Interviewer: The target is a PDZ domain-containing protein from Mollusca.
Target sequence: MTSVLTLEAKLERTEKSTPWGFRMQGGKDFNSPLTIQKVNPGSLAAKCGLQVGDIILKIGSTATDSLRHTEAQSNILQSGNHLDLLLQSPALTSRADLTLASNYY
Starting binder sequence: QHMNEPLTPEEDKIVDEMDQITLNLDGFSAAELKRMRRRYRRLMKEYGAKGTARYYYRLFLDAVTKSIAEKEAAAQ

Here is the predicted structure of the unmutated complex.
């Protein structure tokens, strides 16, 4: 059993047309946890330090454990230009910070 | 279940493209979304997508169709 970390990621963009740059897989309709499947190189998600395999526990204040895939997408859209994610990440990551921010990079 | 079948490399690329559109719907015009919807609807028919890939296509088409309707209503 690997140890896990709970991390908060705070992504910010100036325009809604700027893609966040990650892809999700899973959701209630898939009977699997909502998980980061891809992080596009050079994106806000990459600069923030999101990693493939991170489980998304919350979008904003909304827990994801009962959300279908499209409901999770809708919560991300509703976040506008300030997207807060609560992540469960493998402890083997080299991340030292418990809070990630896209503008930090 | 068919919704958890692995995607082929080509399906994975197409699903990634669709997900990036769906996560950023506000960044596209209704006209752009209509072109995208037509493109991916054609791809779904041509590939004969089944299982997980088909479910992702259904989610994308439904989200884009809803967004187009909302954008056109807001323009009234």
């Amino acid at each position: 059993m690997t140890s896990v970390l709970t991390l908060e990621a705070k992504l910010e963009r100036t325009e809604k047309s700027t893609p966040w740059g990650f892809r999700m897989q899973g959701g209630k309709d898939f009977n699997s946890p909502l998980t980061i499947q891809k992080v596009n190189p050079g994106s806000l998600a990459a600069k923030c330090g999101l990693q493939v395999g991170d489980i998304i526990l919350k979008i904003g204040s909304t827990a994801t454990d009962s959300l279908r895939h499209t409901e999770a997408q809708s919560n991300i859209l509703q976040s506008g230009n300030h997207l807060d994610l609560l992540l469960q990440s493998p402890a083997l990551t080299s991340r030292a910070d418990l809070t990630l921010a896209s503008n930090y990079y | 279940q068919h919704m958890n079948e692995p995607l082929t490399p080509e399906e994975d690329k197409i699903v990634d493209e669709m997900d990036q559109i769906t996560l950023n719907l506000d960044g596209f015009s209704a006209a752009e979304l209509k072109r995208m919807r037509r493109r991916y609807r054609r791809l779904m028919k041509e590939y004969g997508a089944k299982g997980t890939a088909r479910y992702y296509y259904r989610l994308f088409l439904d989200a884009v169709t809803k967004s187009i309707a909302e954008k056109e209503a807001a323009a009234q």
Everything discussed here is computed, not measured: the structures are predictions, and the binding changes come from a model that scores those predicted interfaces. The first design changes binder residue D12 to threonine. What does D12T do?

Designer: D12T is a poorer predicted binder than the starting design, which remains the template. D12 sits on helix 1, where its acidic side chain forms salt bridges with target R23 and K38 and its backbone hydrogen-bonds to R23. The model cannot place T12 reliably. Threonine is uncharged, so the likely cost is the pairing with those two basic residues.

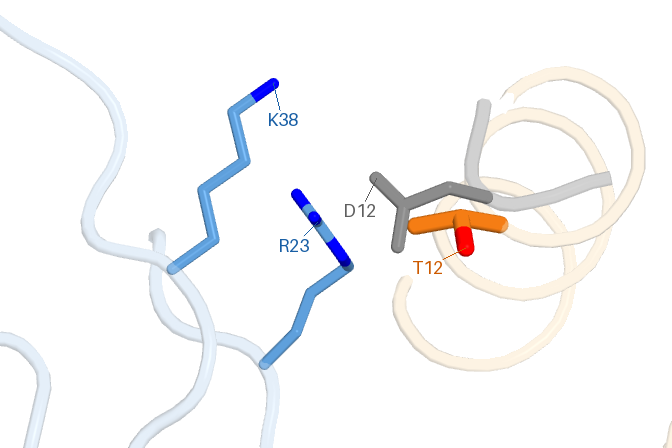
D12T in close-up, with the old side chain gray, the new one orange, and target residues R23 and K38 blue. Throughout, dashed lines are the polar contacts of just the one model drawn; only those that persist from model to model count as bonds in the text.

Interviewer: Further along helix 1, the next design makes the mutation D26N. How does it compare with the template?

Designer: D26N scores below the template, which stays unchanged. Both D26 and N26 lie against target K16, and N26 adds a hydrogen bond from its own backbone to K16. Over on helix 3, though, binder Y55 loses its contact with target D29, and Y56 loses F30 and H69. Asparagine has no negative charge to offer K16, which may contribute to the predicted loss.

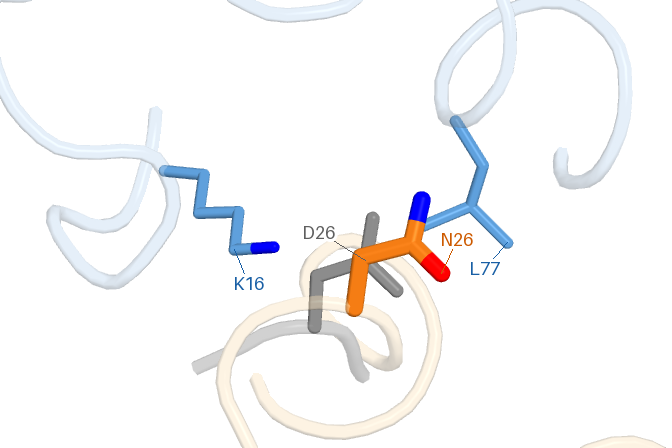
D26N in close-up, shown with target residues K16 and L77.

Interviewer: The next mutation is also near the end of helix 1: N24S. What is the result?

Designer: N24S is a far better predicted binder, so S24 is carried forward in a new template. N24 hydrogen-bonds to target R13 and touches P19. S24 keeps the R13 bond, rests against S17, and adds a side-chain hydrogen bond to the backbone of T18. Elsewhere on helix 1, D16 now forms salt bridges with target R23 and K38 and a hydrogen bond to N40. A few contacts from T22, Y55 and Y56 disappear. My inference is that a small polar side chain suits this polar stretch of target loop.

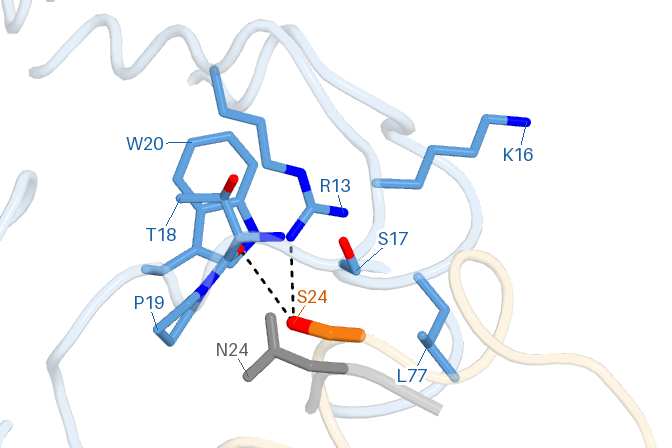
N24S in close-up, with target residues R13, S17, T18 and P19 among those drawn.

Interviewer: With S24 in the template, the next design tries Q20L, in the middle of helix 1. What happens?

Designer: Q20L is predicted to be strongly deleterious, and the template stands. The side chain of Q20 hydrogen-bonds to the backbone of target G21 and F22 while lying against P19 and G21. L20 still touches P19 and G21, but leucine's side chain cannot hydrogen-bond, so both of those bonds are gone. That is the likeliest reason for the large drop. New contacts from binder T22 to Q73 and from L59 to H69 do not make up for it.

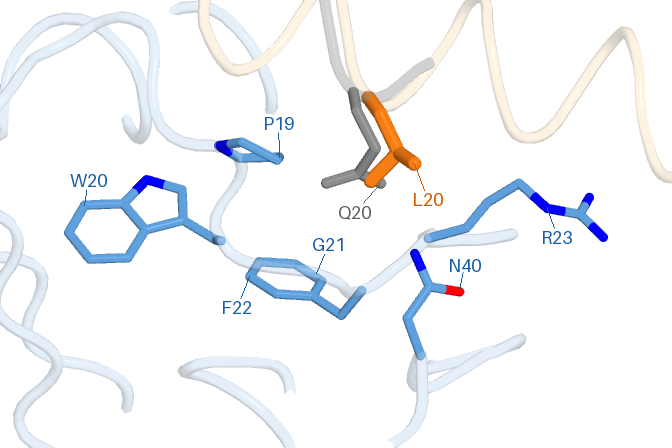
Q20L in close-up, with target residues P19, G21 and F22 among those drawn.

Interviewer: Next comes D16E, which swaps one acid for another on helix 1. Does the template accept it?

Designer: No, D16E falls far below the template in silico. D16 forms salt bridges with target R23 and K38 and hydrogen-bonds to N40. E16 carries the same charge, yet the model finds no dependable position for it. Glutamate is longer by one carbon, so size, not charge, is the plausible problem. The template keeps D16.

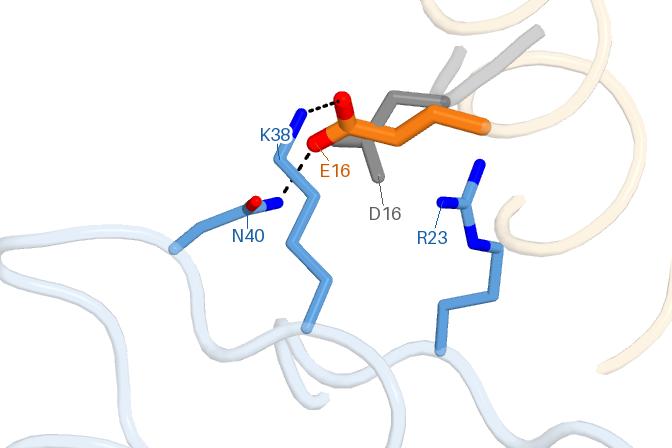
D16E in close-up, with target residues R23, K38 and N40.

Interviewer: The next design moves to the loop after helix 1, with F28Y. How does that fare?

Designer: F28Y underperforms the template in silico and is not kept. Both F28 and Y28 rest against target S17, so the direct contact survives. The losses are on helix 1, where D16 no longer bonds to N40 and S24 no longer bonds to the backbone of T18. Tyrosine's extra hydroxyl may be unwelcome here, but the contacts do not show why.

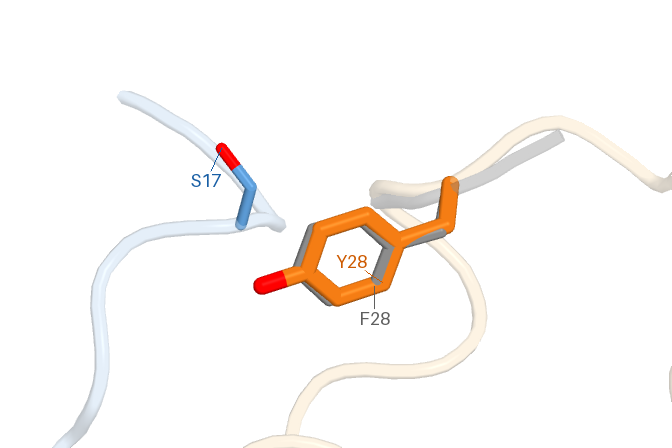
F28Y in close-up, beside target residue S17.

Interviewer: The next design carries two mutations on helix 1, T22V and D26V. What do the predictions say?

Designer: Together, T22V and D26V make a far poorer predicted binder, and the template holds. In the template, T22 has only slight contact with target Q73 and L77, and D26 only slight contact with K16 and L77. Neither valine settles into a trustworthy position. D26V removes a negative charge near K16, which may hurt, but the pair cannot be pulled apart.

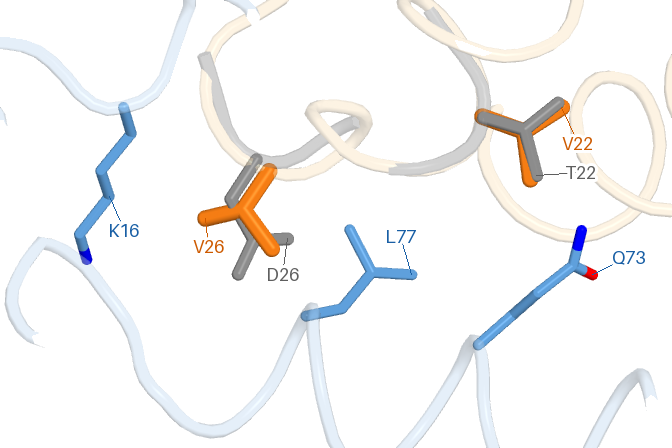
T22V and D26V in close-up, with target residues K16, Q73 and L77.

Interviewer: Another pair follows: D16E again, now with L23A. Where does it land?

Designer: D16E plus L23A scores far below the template, which is retained. D16 gives up its salt bridges to target R23 and K38, and L23 its contacts with Q73 and I76; neither replacement is placed with any certainty. Alanine offers much less hydrophobic surface than leucine, a possible cost. Still, D16E alone already brings a large predicted loss, so the share due to L23A is unknown.

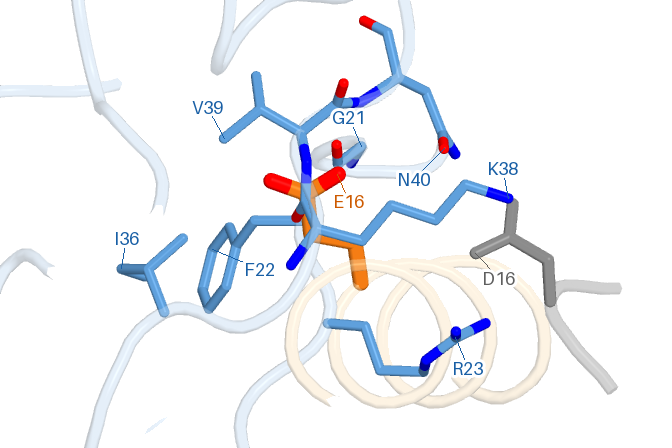
D16E from the paired design, laid onto the template's pose, with target residues R23, K38 and N40 among those drawn.

Interviewer: The next design combines Q20L with F28L. What is its outcome?

Designer: Q20L with F28L is a much poorer predicted binder, so the template is unchanged. L20 loses the hydrogen bonds to the backbone of target G21 and F22, and L28 loses F28's contact with S17. Neither leucine keeps a lasting hold on the target. S24 also drops its contacts with R13 and S17, while binder N4 gains a hydrogen bond to the backbone of F30. Losing glutamine's hydrogen bonds is a likely cause, as Q20L is damaging by itself; F28L cannot be judged separately.

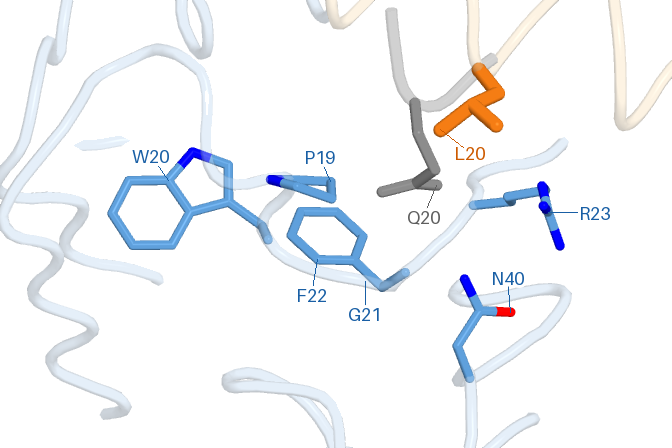
Q20L from the paired design in close-up, with target residues P19, G21 and F22 among those drawn.

Interviewer: Now L23I on helix 1 is paired with F28T in the loop. How does the model rate it?

Designer: L23I plus F28T is predicted to be far worse than the template, which stays. I23 still touches target Q73 but loses I76, and T28 no longer reaches S17 steadily. D26 gains a salt bridge with K16, while D16 loses its salt bridge with K38 and S24 its bond to R13. Threonine is smaller than phenylalanine and not aromatic, which may explain the lost loop contact. Which mutation does more harm is unclear.

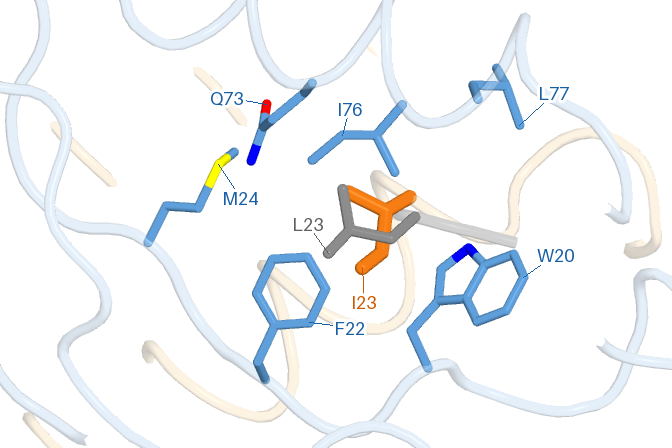
L23I from the paired design in close-up, with target residues F22, Q73 and I76 among those drawn.

Interviewer: The next design changes D16 to phenylalanine and S24 to leucine: D16F and S24L. Result?

Designer: D16F with S24L is a far poorer predicted binder, and both template residues remain. D16 loses its salt bridges to target R23 and K38 and its bond to N40. S24 loses its hydrogen bonds to R13 and to the backbone of T18. Neither new side chain has a reliable position. Both swaps put a hydrophobic group where a polar one was working, the probable problem, though their effects cannot be separated.

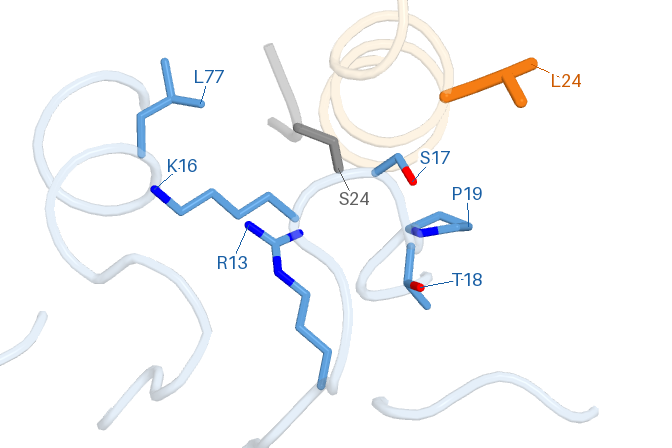
S24L from the paired design, laid onto the template's pose, with target residues R13, S17 and T18 among those drawn.

Interviewer: L23V and D26N come next, as a pair. What is predicted?

Designer: L23V with D26N scores far below the template, so neither is adopted. V23 keeps L23's contacts with target Q73 and I76. N26 now lies against L77, without the slight touch on K16 that D26 had. Q20 gains a hydrogen bond to the backbone of W20, but S24 loses S17 and the backbone of T18. Removing the negative charge near K16 may play a part; the contacts do not account for so large a drop.

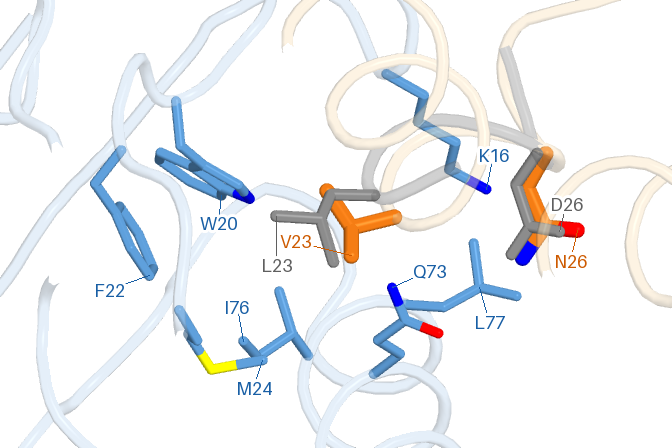
L23V and D26N in close-up, with target residues K16, Q73, I76 and L77 among those drawn.

Interviewer: L23V returns in the next design, this time with Y56D on helix 3. How does that compare?

Designer: L23V plus Y56D is predicted to be roughly neutral, and the template is kept. V23 again holds target Q73 and I76, as a smaller hydrophobic residue can. Y56 touches R23 and hydrogen-bonds to Q37, whereas D56 has no stable target contact. S24 and D16 lose contacts too, while D26 gains L77. The contacts alone would suggest a loss, so they do not explain the near tie.

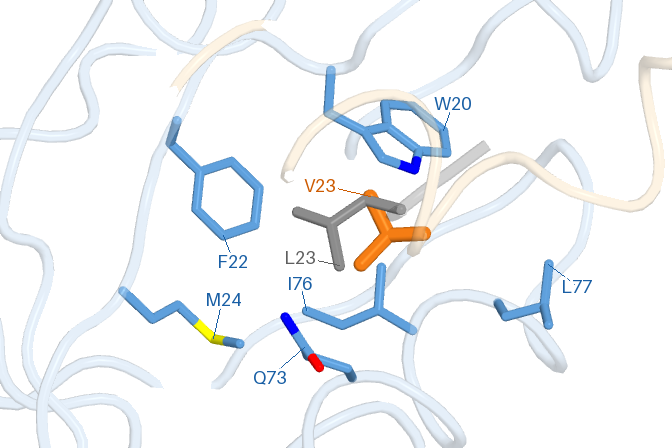
L23V from the paired design in close-up, with target residues F22, Q73 and I76 among those drawn.

Interviewer: The next pair sits on helix 1: V15E and Q20L. What does the model make of it?

Designer: V15E with Q20L is a far poorer predicted binder, leaving the template in place. V15 rests against target R23, and Q20 hydrogen-bonds to the backbone of G21 and F22. Neither new side chain is positioned convincingly. The loss of glutamine's hydrogen bonds probably matters, since Q20L does heavy damage alone. Whether E15 helps or hurts beside R23 stays open.

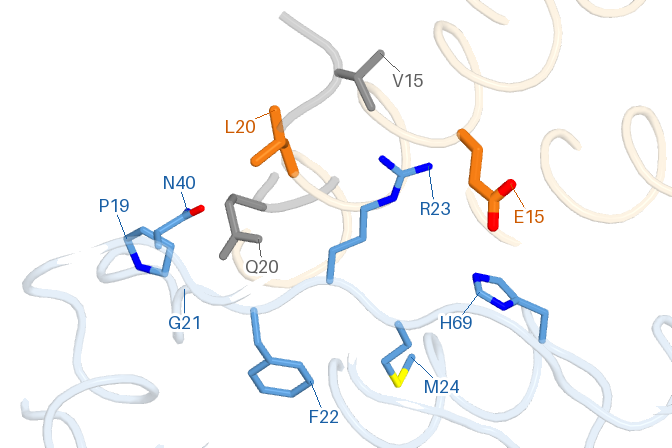
V15E and Q20L in close-up, with target residues G21, F22 and R23 among those drawn.

Interviewer: The next design tests L23I by itself. What is the outcome?

Designer: L23I alone is predicted to be strongly deleterious, so L23 stays in the template. Oddly, I23 keeps contact with both target Q73 and I76. Nearby, S24 loses S17 and the backbone of T18, and D16 loses N40, while T22 and Y55 pick up contacts. Isoleucine is as hydrophobic as leucine but branched differently, so shape may be the issue. The contacts do not settle it.

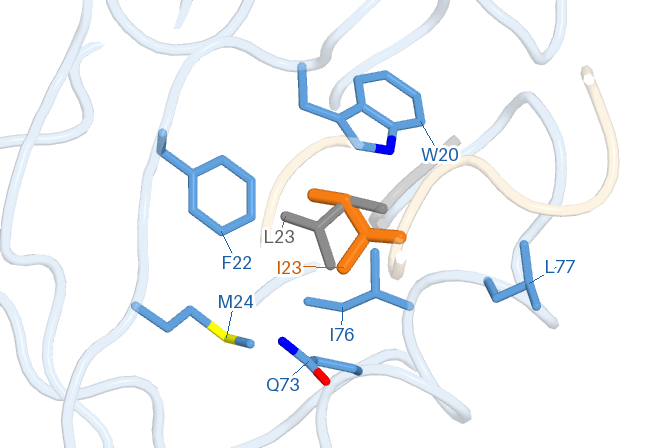
L23I in close-up, with target residues F22, Q73 and I76 among those drawn.

Interviewer: Two aromatic mutations come together next: A49F in the loop before helix 3, and Y56W on that helix. What happens?

Designer: A49F with Y56W outperforms the template in silico, a plain gain, and both are carried forward alongside S24. Neither A49 nor F49 has a steady contact with the target. W56 still lies against target R23 but gives up Y56's hydrogen bond to Q37. D16 also loses its salt bridge with K38, and S24 its bond to the backbone of T18. Tryptophan's larger aromatic surface may suit R23, but the two mutations are never separated.

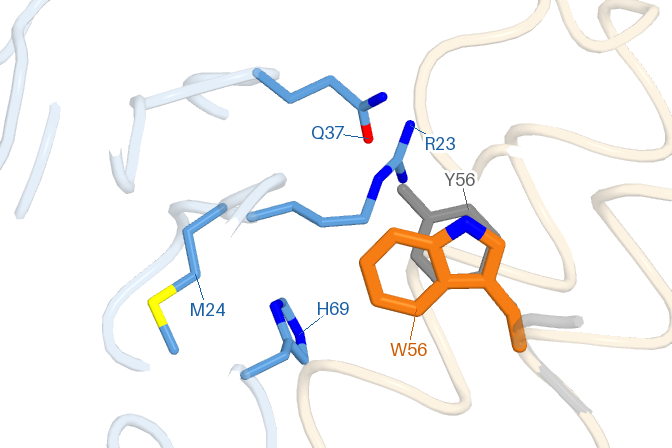
Y56W in close-up, with target residues R23, M24, Q37 and H69.

Interviewer: With F49 and W56 in the template, the next design pairs D26N with R54L on helix 3. How does it do?

Designer: D26N plus R54L is a much poorer predicted binder than the new template, which stands. D26 only grazes target K16 and L77, and R54 has no steady target contact to lose. Neither replacement is placed reliably. Each mutation alters the binder's charge, which may matter, but the contacts leave the size of the loss unexplained.

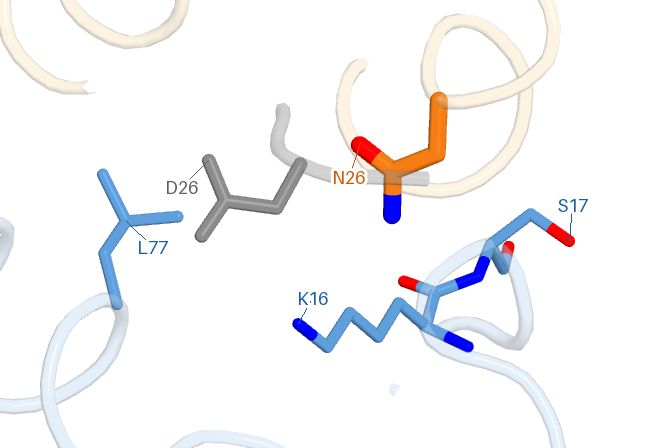
D26N from the paired design, laid onto the template's pose, with target residues K16, S17 and L77.

Interviewer: The next design joins M3Q, in the loop near the binder's start, to L23M. What is predicted?

Designer: M3Q with L23M scores below the template and is not adopted. M3 touches target Q25, F30 and H69, and its backbone hydrogen-bonds to Q37; Q3 keeps only F30. M23 holds I76 and gains F22 but loses Q73, while W56 gains H69. Polar glutamine is probably a weaker partner for F30 than methionine, though L23M may share the blame.

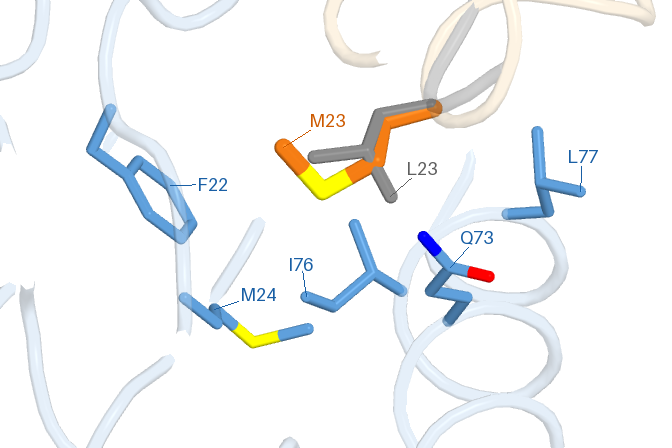
L23M from the paired design in close-up, with target residues F22, Q73 and I76 among those drawn.

Interviewer: Next, D19N and D26N turn two helix 1 acids into asparagines. Where does that leave the design?

Designer: D19N with D26N is predicted to be about neutral, so the template is unchanged. N19 still touches target R23, and its side chain now hydrogen-bonds to the backbone of F22. N26 keeps D26's slight contact with K16 and L77. L23 gains F22, and S24 regains the backbone of T18. These new contacts may offset the two lost negative charges.

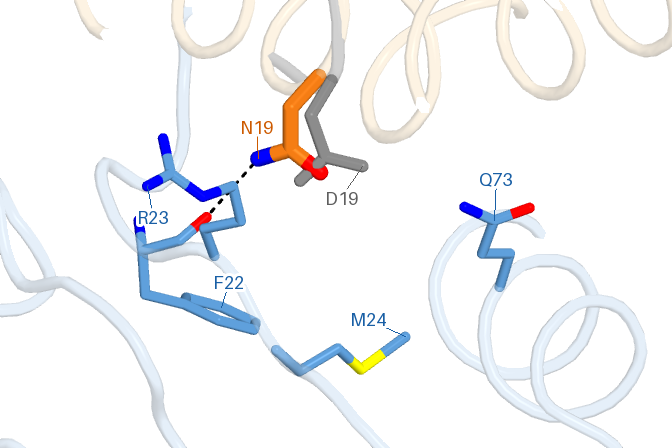
D19N in close-up, with target residues F22, R23, M24 and Q73.

Interviewer: Which design is the overall best?

Designer: The template with N24S, A49F and Y56W, which is predicted to be a far better binder than the starting design.
Final binder sequence: QHMNEPLTPEEDKIVDEMDQITLSLDGFSAAELKRMRRRYRRLMKEYGFKGTARYWYRLFLDAVTKSIAEKEAAAQ

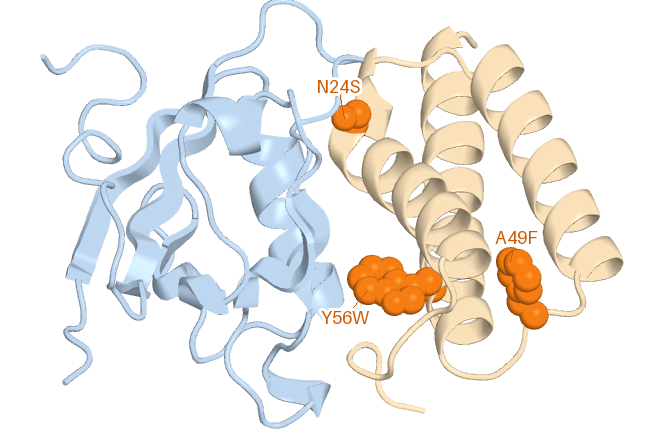
The whole final complex, with the target pale blue, the binder pale orange, and the side chains that differ from the start as orange spheres.

Interviewer: What does this target want from a binder?

Designer: The predictions favor a first helix that meets the target with specific polar groups. At positions 12 and 16, they favor aspartate facing target R23 and K38. Threonine is worse at 12, and even glutamate is much worse at 16, so charge alone is not enough.

At 20, keep a side chain that can hydrogen-bond to the backbone of G21 and F22, as glutamine does; avoid leucine. At 24, a small polar residue is favored near R13, S17 and T18. Serine is far better than asparagine, and leucine fails in a pair.

Position 23 calls for a hydrophobic side chain against Q73 and I76, with leucine the safest choice. Isoleucine is poor, and valine's result depends on its partner mutation. At 28, phenylalanine beside S17 is favored over tyrosine; leucine and threonine appear only in losing pairs.

On helix 3, tryptophan at 56 looks promising beside R23, but it shares its gain with A49F, and Y56D is tolerated alongside L23V. At 3, methionine near F30 seems worth keeping, though its only test is also a pair.

Treat the acids at 19 and 26 with more doubt. D26N is worse alone in the starting design, yet near neutral with D19N in the final one. Above all, avoid trading a working polar contact for a greasy side chain, and test paired mutations singly before trusting either.